# Substitutions in a nanobody designed against a Sphingopyxis NIL domain-containing protein

The target is a NIL domain-containing protein from an unclassified Sphingopyxis.

Target sequence: MTRQFRIVAYPDPQTLPRIIGVFAQRSLIPATLAARLCDGMVQIEVGFDDLDPATAAIVTAKLHEAVLVASARCDVIENAEDGCGAPATPTAAAA

Starting nanobody (numbered sequentially, as is the target): QVQLQESGGGLVQAGGSLRLSCVASGRSLSTLTMVWFRQAPGKERKFVAAIKRSRTRYAESVKGRFTISRDNAKNTVHLQMNSLKPEDTAVYYCHSRDPETYEDYWGKGTQVTVSS

In silico complex, binder last:
Amino acid sequence: MTRQFRIVAYPDPQTLPRIIGVFAQRSLIPATLAARLCDGMVQIEVGFDDLDPATAAIVTAKLHEAVLVASARCDVIENAEDGCGAPATPTAAAA
Amino acid sequence: QVQLQESGGGLVQAGGSLRLSCVASGRSLSTLTMVWFRQAPGKERKFVAAIKRSRTRYAESVKGRFTISRDNAKNTVHLQMNSLKPEDTAVYYCHSRDPETYEDYWGKGTQVTVSS
């Protein structure tokens, strides 16, 4: 089951290192990682091919603690491939 | 429903100071991240400073000159701007995002103009 974190954050040189650090501190290796600056905010997507729901909830809560994170959520993608194939249809995830 | 209202902008000479305020209604600010942005004419909106509880962050261009603070009793966030430069000229916006509903709250902005 594929999970994708969708994070909206404030633009600062420390934004990406701090966000990626949340995953690294839990020894998580993303399958996909994308970030872009859009409308003065950093939009970050971090995907995992096999992440248990309890860990996803803990990471989401940790992201919400960061001062530079405006919002974070984790979506579930049902038809996921190894991150290199056709896009899956997302479903709502528990926050 | 959260509404944000900025005040305290104006015209000031370089080297001067201004204090901006952002008053919120409809919700306590005490647990929210409150953020100041600024936008110069023809430019993109840029991050200035953020406060969440007691933690603060500043854009590099304003570190040491600007101070963000919060008065929970008045449901107000302040931006103290010292040593102002012409480059600080912009409309300043107060912002917050609801962490549960993901709704963005923006003020209408207050003009700050710094003359040489």

All structures and binding outcomes described here are computed, not measured.

## Trial 1: T33→Y and V35→M

Together, the CDR1 substitutions T33→Y and V35→M are expected to reduce affinity. Both original residues lie against target Y10, and the variant cannot be placed reliably on the target. Larger side chains may crowd this site, although neither is tested alone here. The starting nanobody remains the working design.

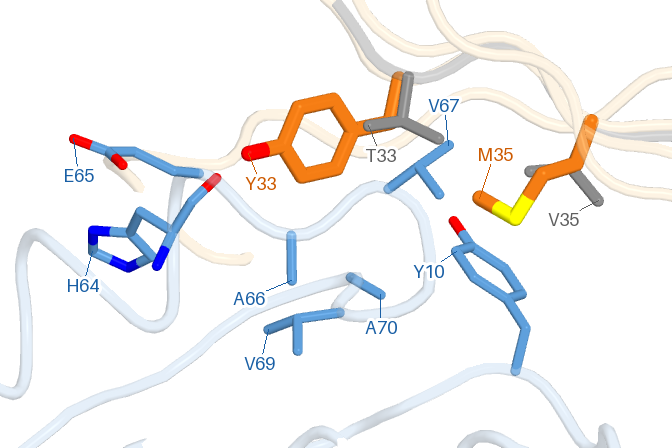
T33→Y and V35→M overlaid on the earlier pose near target Y10 and V67, with old side chains gray, new ones orange and target residues blue. These views use one predicted model apiece and draw its polar contacts as dashes; only those that persist from model to model count as bonds in the text.

## Trial 2: Y102→E

Y102→E in CDR3 gives a predicted gain. The tyrosine rests against target S71 and R73, whereas glutamate hydrogen-bonds to S71 and forms a salt bridge with R73. Binder T33 also gains contact with target V67. Pairing a negative charge with the arginine probably explains the benefit, and E102 enters the working design.

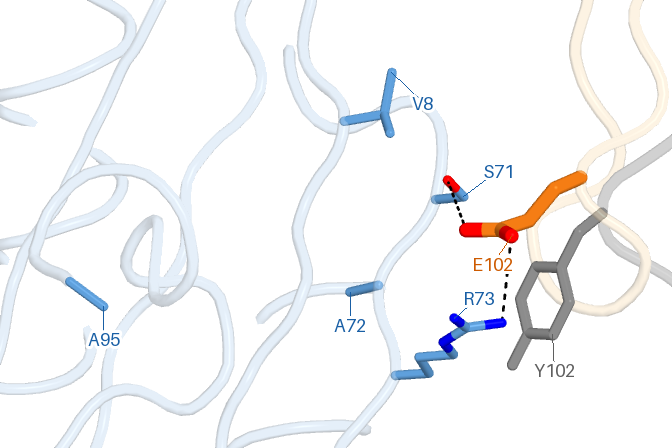
Y102→E beside target S71 and R73.

## Trial 3: L29→I

L29→I in CDR1 is predicted to be neutral. Neither leucine nor its isomer makes a persistent target contact, consistent with the lack of effect. L29 stays.

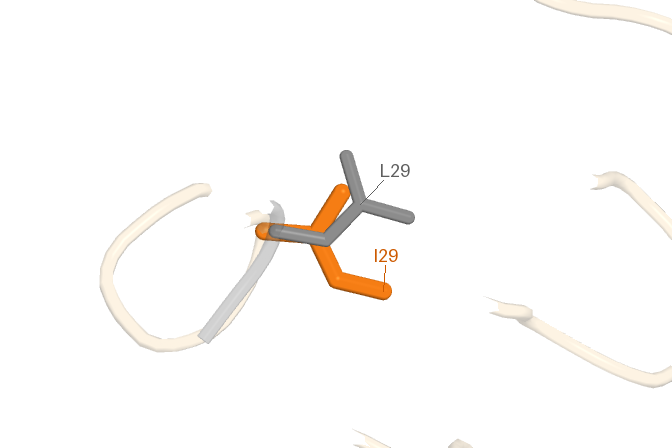
L29→I, with no target residue close enough to draw.

## Trial 4: A50→F

The CDR2 variant A50→F underperforms in silico. Alanine only grazes target V67, and with phenylalanine no dependable binding arrangement emerges. The space may be too small for an aromatic ring, and the working design keeps A50.

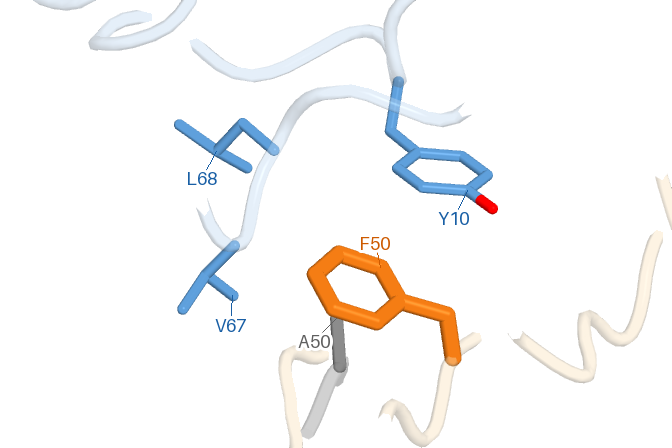
A50→F near target Y10, V67 and L68.

## Trial 5: D98→W

A predicted loss follows D98→W in CDR3. Aspartate brushes target S71, while tryptophan finds no stable partner, and binder T33 loses its contact with target V67. The added bulk may disturb the loop without extending the interface. The substitution is dropped.

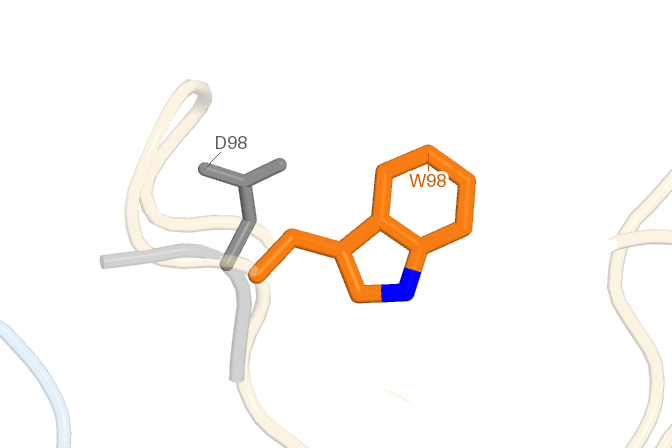
D98→W, with no target residue near enough to show.

## Trial 6: R97→Q and D98→S

Combining R97→Q and D98→S in CDR3 is predicted to be strongly deleterious. Binder R97 lies across target V8 and A70 and hydrogen-bonds to S71, which binder D98 scarcely reaches. The variant has no reliable placement and is discarded. The shorter glutamine may fail to span arginine's contacts, but its effect cannot be separated from that of serine.

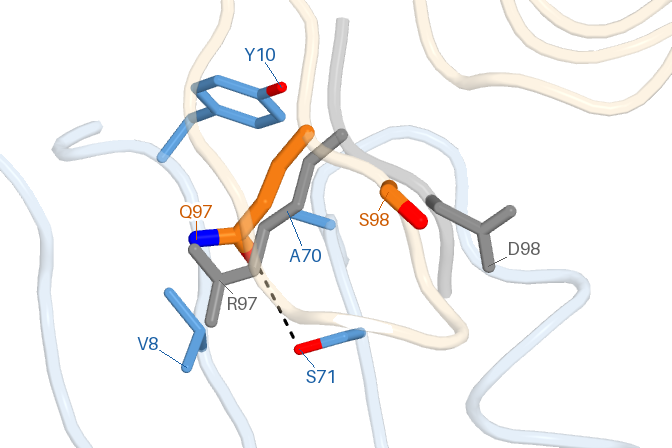
R97→Q and D98→S near target V8, A70 and S71.

## Trial 7: L32→A and E100→Y

L32→A in CDR1 with E100→Y in CDR3 is expected to enhance affinity greatly. Position 32 makes no lasting target contact before or after. At position 100, a marginal approach to target H64 becomes packing, plausibly because an aromatic ring suits the histidine. New hydrogen bonds also join binder T33 to the backbone of target V69, and binder K52 to that of target A66. Neither substitution can be credited alone, and both are carried forward.

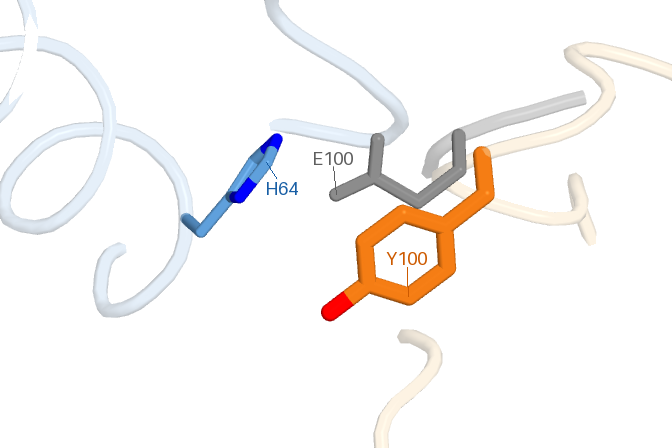
E100→Y beside target H64.

## Trial 8: R97→K

The conservative CDR3 substitution R97→K yields a predicted loss. Lysine preserves the positive charge and the packing against target V8 and A70, but lacks the hydrogen bond to S71. This suggests that arginine's guanidinium group matters beyond its charge. R97 is retained.

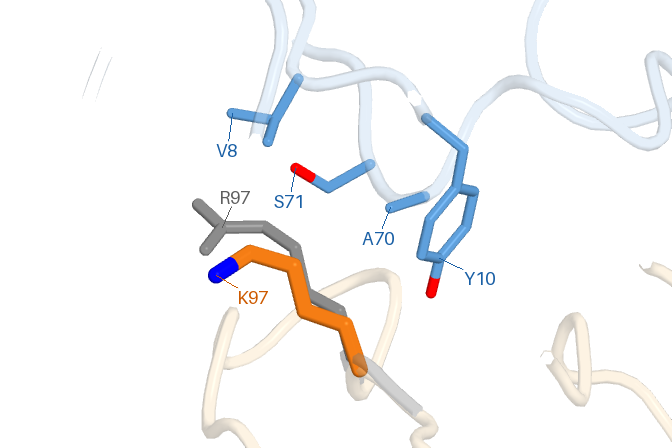
R97→K near target V8, A70 and S71.

## Trial 9: D98→Y

With D98→Y in CDR3, the nanobody underperforms severely in silico. The variant cannot be positioned with confidence, which aspartate's faint contact with target S71 does not explain. As tryptophan is also unfavorable, D98 may help to shape the loop. It stays in the working design.

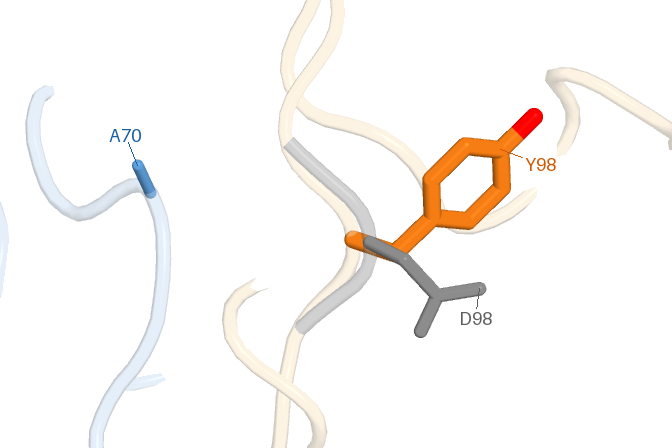
D98→Y overlaid on the earlier pose near target A70.

## Trial 10: V35→Y and K52→V

V35→Y in CDR1 and K52→V in CDR2 jointly produce a large predicted loss. In the working design, V35 meets target Y10, while K52 lies along target A66 and V67 and hydrogen-bonds to the backbone of H64, A66 and V69. No convincing complex is obtained for the variant. A valine side chain cannot donate those bonds, and tyrosine may crowd target Y10, so either could contribute. Neither is kept.

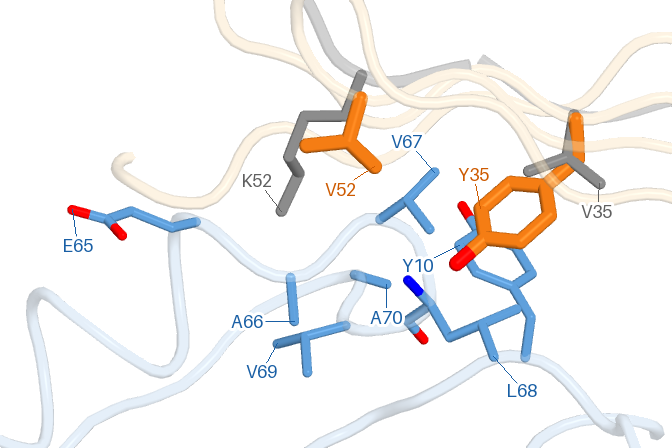
V35→Y and K52→V overlaid on the earlier pose near target Y10, A66, V67 and V69.

## Trial 11: T56→I and E102→D

Pairing T56→I in CDR2 with E102→D in CDR3 is expected to reduce affinity sharply. Position 56 loses a glancing contact with target V67. Aspartate at 102 keeps the salt bridge to target R73 and hydrogen-bonds to S71, against which glutamate packs. These modest changes do not account for so large a loss or show which substitution causes it. Both are set aside.

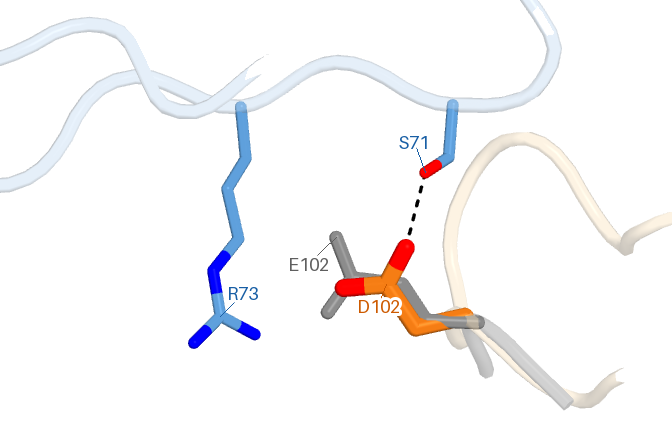
E102→D beside target S71 and R73.

## Trial 12: V35→G and K52→M

The combination of V35→G in CDR1 and K52→M in CDR2 is predicted to be highly deleterious. Glycine nearly loses touch with target Y10. Methionine lies along target H64 through V67, but makes none of lysine's backbone hydrogen bonds.

Binder T33 also releases target V67 and gains a hydrogen bond from its own backbone to target Y10, while binder A50 and P99 settle against target Y10 and S71, respectively. These additions apparently fail to compensate. The individual effects are unresolved, and the working design is unchanged.

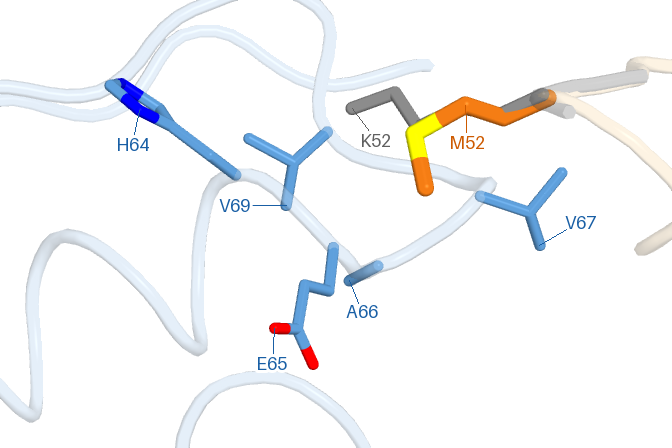
K52→M near target H64, E65, A66, V67 and V69.

## Trial 13: R57→H

R57→H in CDR2 outperforms the working design in silico. Arginine contacts target R18 and L68, placing its positive charge close to that of R18. Histidine keeps the L68 contact, hydrogen-bonds to target D12 and R18, and rests against D12 and Q14. Relief of repulsion by a smaller, mostly neutral side chain is a likely explanation.

Elsewhere, binder K52 gains contact with target E65 and binder E102 hydrogen-bonds to target S71, while binder F47 loses contact with target D12. H57 is adopted.

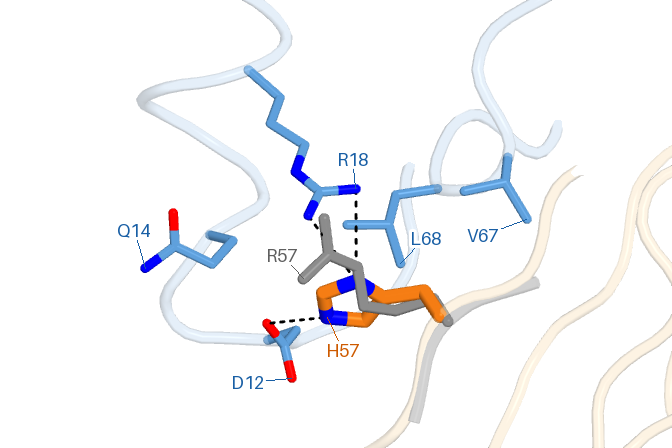
R57→H among target D12, Q14, R18 and L68.

## Trial 14: T33→Y

On its own, T33→Y in CDR1 causes a large predicted loss. Threonine fits against target Y10 and V67 and hydrogen-bonds to the backbone of V67 and V69. Tyrosine gives up these interactions and merely skims target H64, although binder R55 gains contact with target V67. The site appears to need a small polar side chain, and T33 stays.

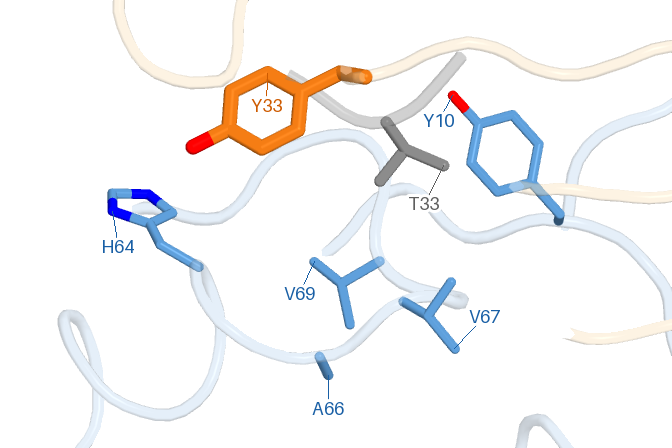
T33→Y near target Y10, H64, V67 and V69.

## Trial 15: V35→I

V35→I in CDR1 is expected to reduce affinity markedly. Both side chains contact target Y10, but binder T33 loses its hydrogen bond to the backbone of target V67, and binder K52 no longer packs against target A66. Even one extra carbon may therefore displace neighboring contacts. V35 is retained.

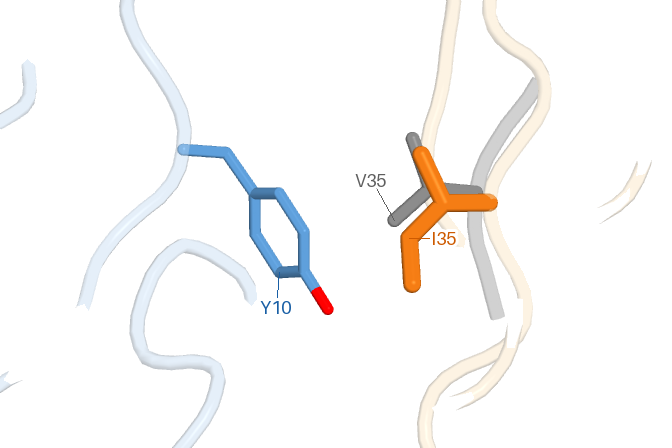
V35→I beside target Y10.

## Trial 16: P99→L

P99→L in CDR3 leaves predicted affinity essentially unchanged. Proline lightly touches target H64, A70, S71 and A72, whereas leucine rests against H64 alone. The exchange seems to bring no net benefit and is not adopted.

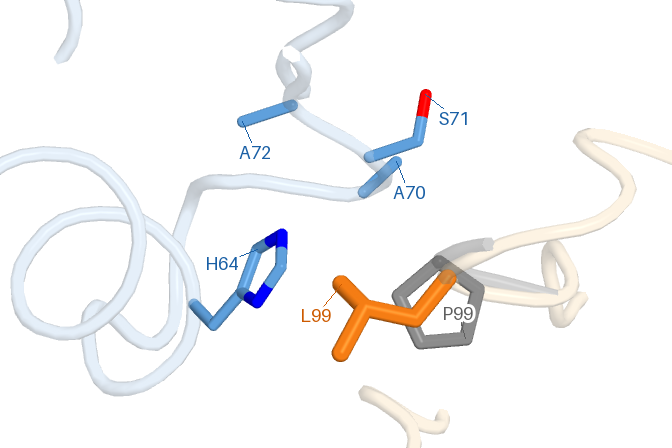
P99→L near target H64, A70, S71 and A72.

## Trial 17: A32→V and E102→A

A variant carrying A32→V in CDR1 and E102→A in CDR3 underperforms in silico. Position 32 still has no persistent target contact. Alanine at 102 loses the salt bridge to target R73 and the hydrogen bond to S71. Binder T33 also loses its bond to the backbone of target V69, and binder K52 its bond and packing with target A66. Removal of the acid is a plausible cause, but valine may contribute. Neither substitution is kept.

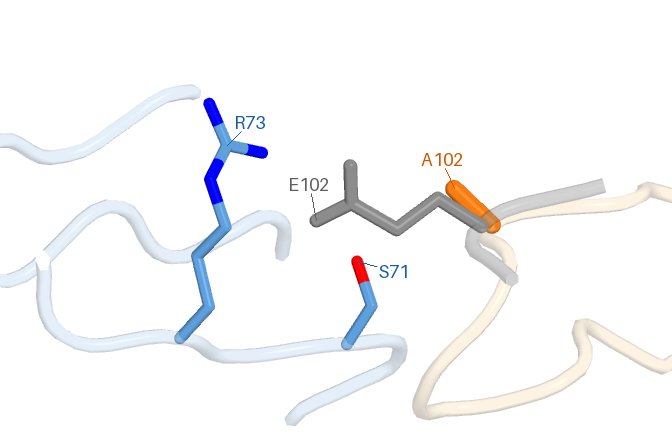
E102→A beside target S71 and R73.

## Resulting design: L32→A, R57→H, E100→Y and Y102→E

The best design overall carries L32→A, R57→H, E100→Y and Y102→E. It shows a large predicted gain over the starting nanobody, and its interface is modelled with confidence.

Final sequence: QVQLQESGGGLVQAGGSLRLSCVASGRSLSTATMVWFRQAPGKERKFVAAIKRSRTHYAESVKGRFTISRDNAKNTVHLQMNSLKPEDTAVYYCHSRDPYTEEDYWGKGTQVTVSS

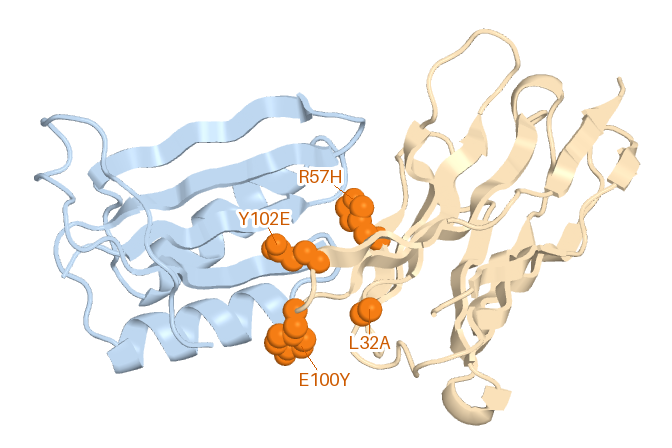
The whole final complex, with the target pale blue, the binder pale orange and side chains that differ from the start as orange spheres.

## What the predictions favor

Around target Y10, the predictions favor a close fit from binder T33 and V35. Binder H95 and framework F37 and F47 complete this site, though they are not varied. The target backbone between H64 and V69 appears to call for hydrogen-bond donors, supplied by the small T33 and the long K52 and R55.

In CDR3, the preferred residues are arginine at 97 to span target V8, A70 and S71, and glutamate at 102 to pair with target R73. Tyrosine at 100 against target H64 is favored in combination with alanine at binder position 32. At binder position 57, histidine suits target D12 and R18 better than arginine does.

The predictions disfavor added bulk at binder positions 33, 35 and 50, aromatic residues at 98, and a positive charge next to target R18. Hydrophobic replacements for binder K52 and shorter replacements for E102 also look unfavorable, although that evidence comes only from paired substitutions.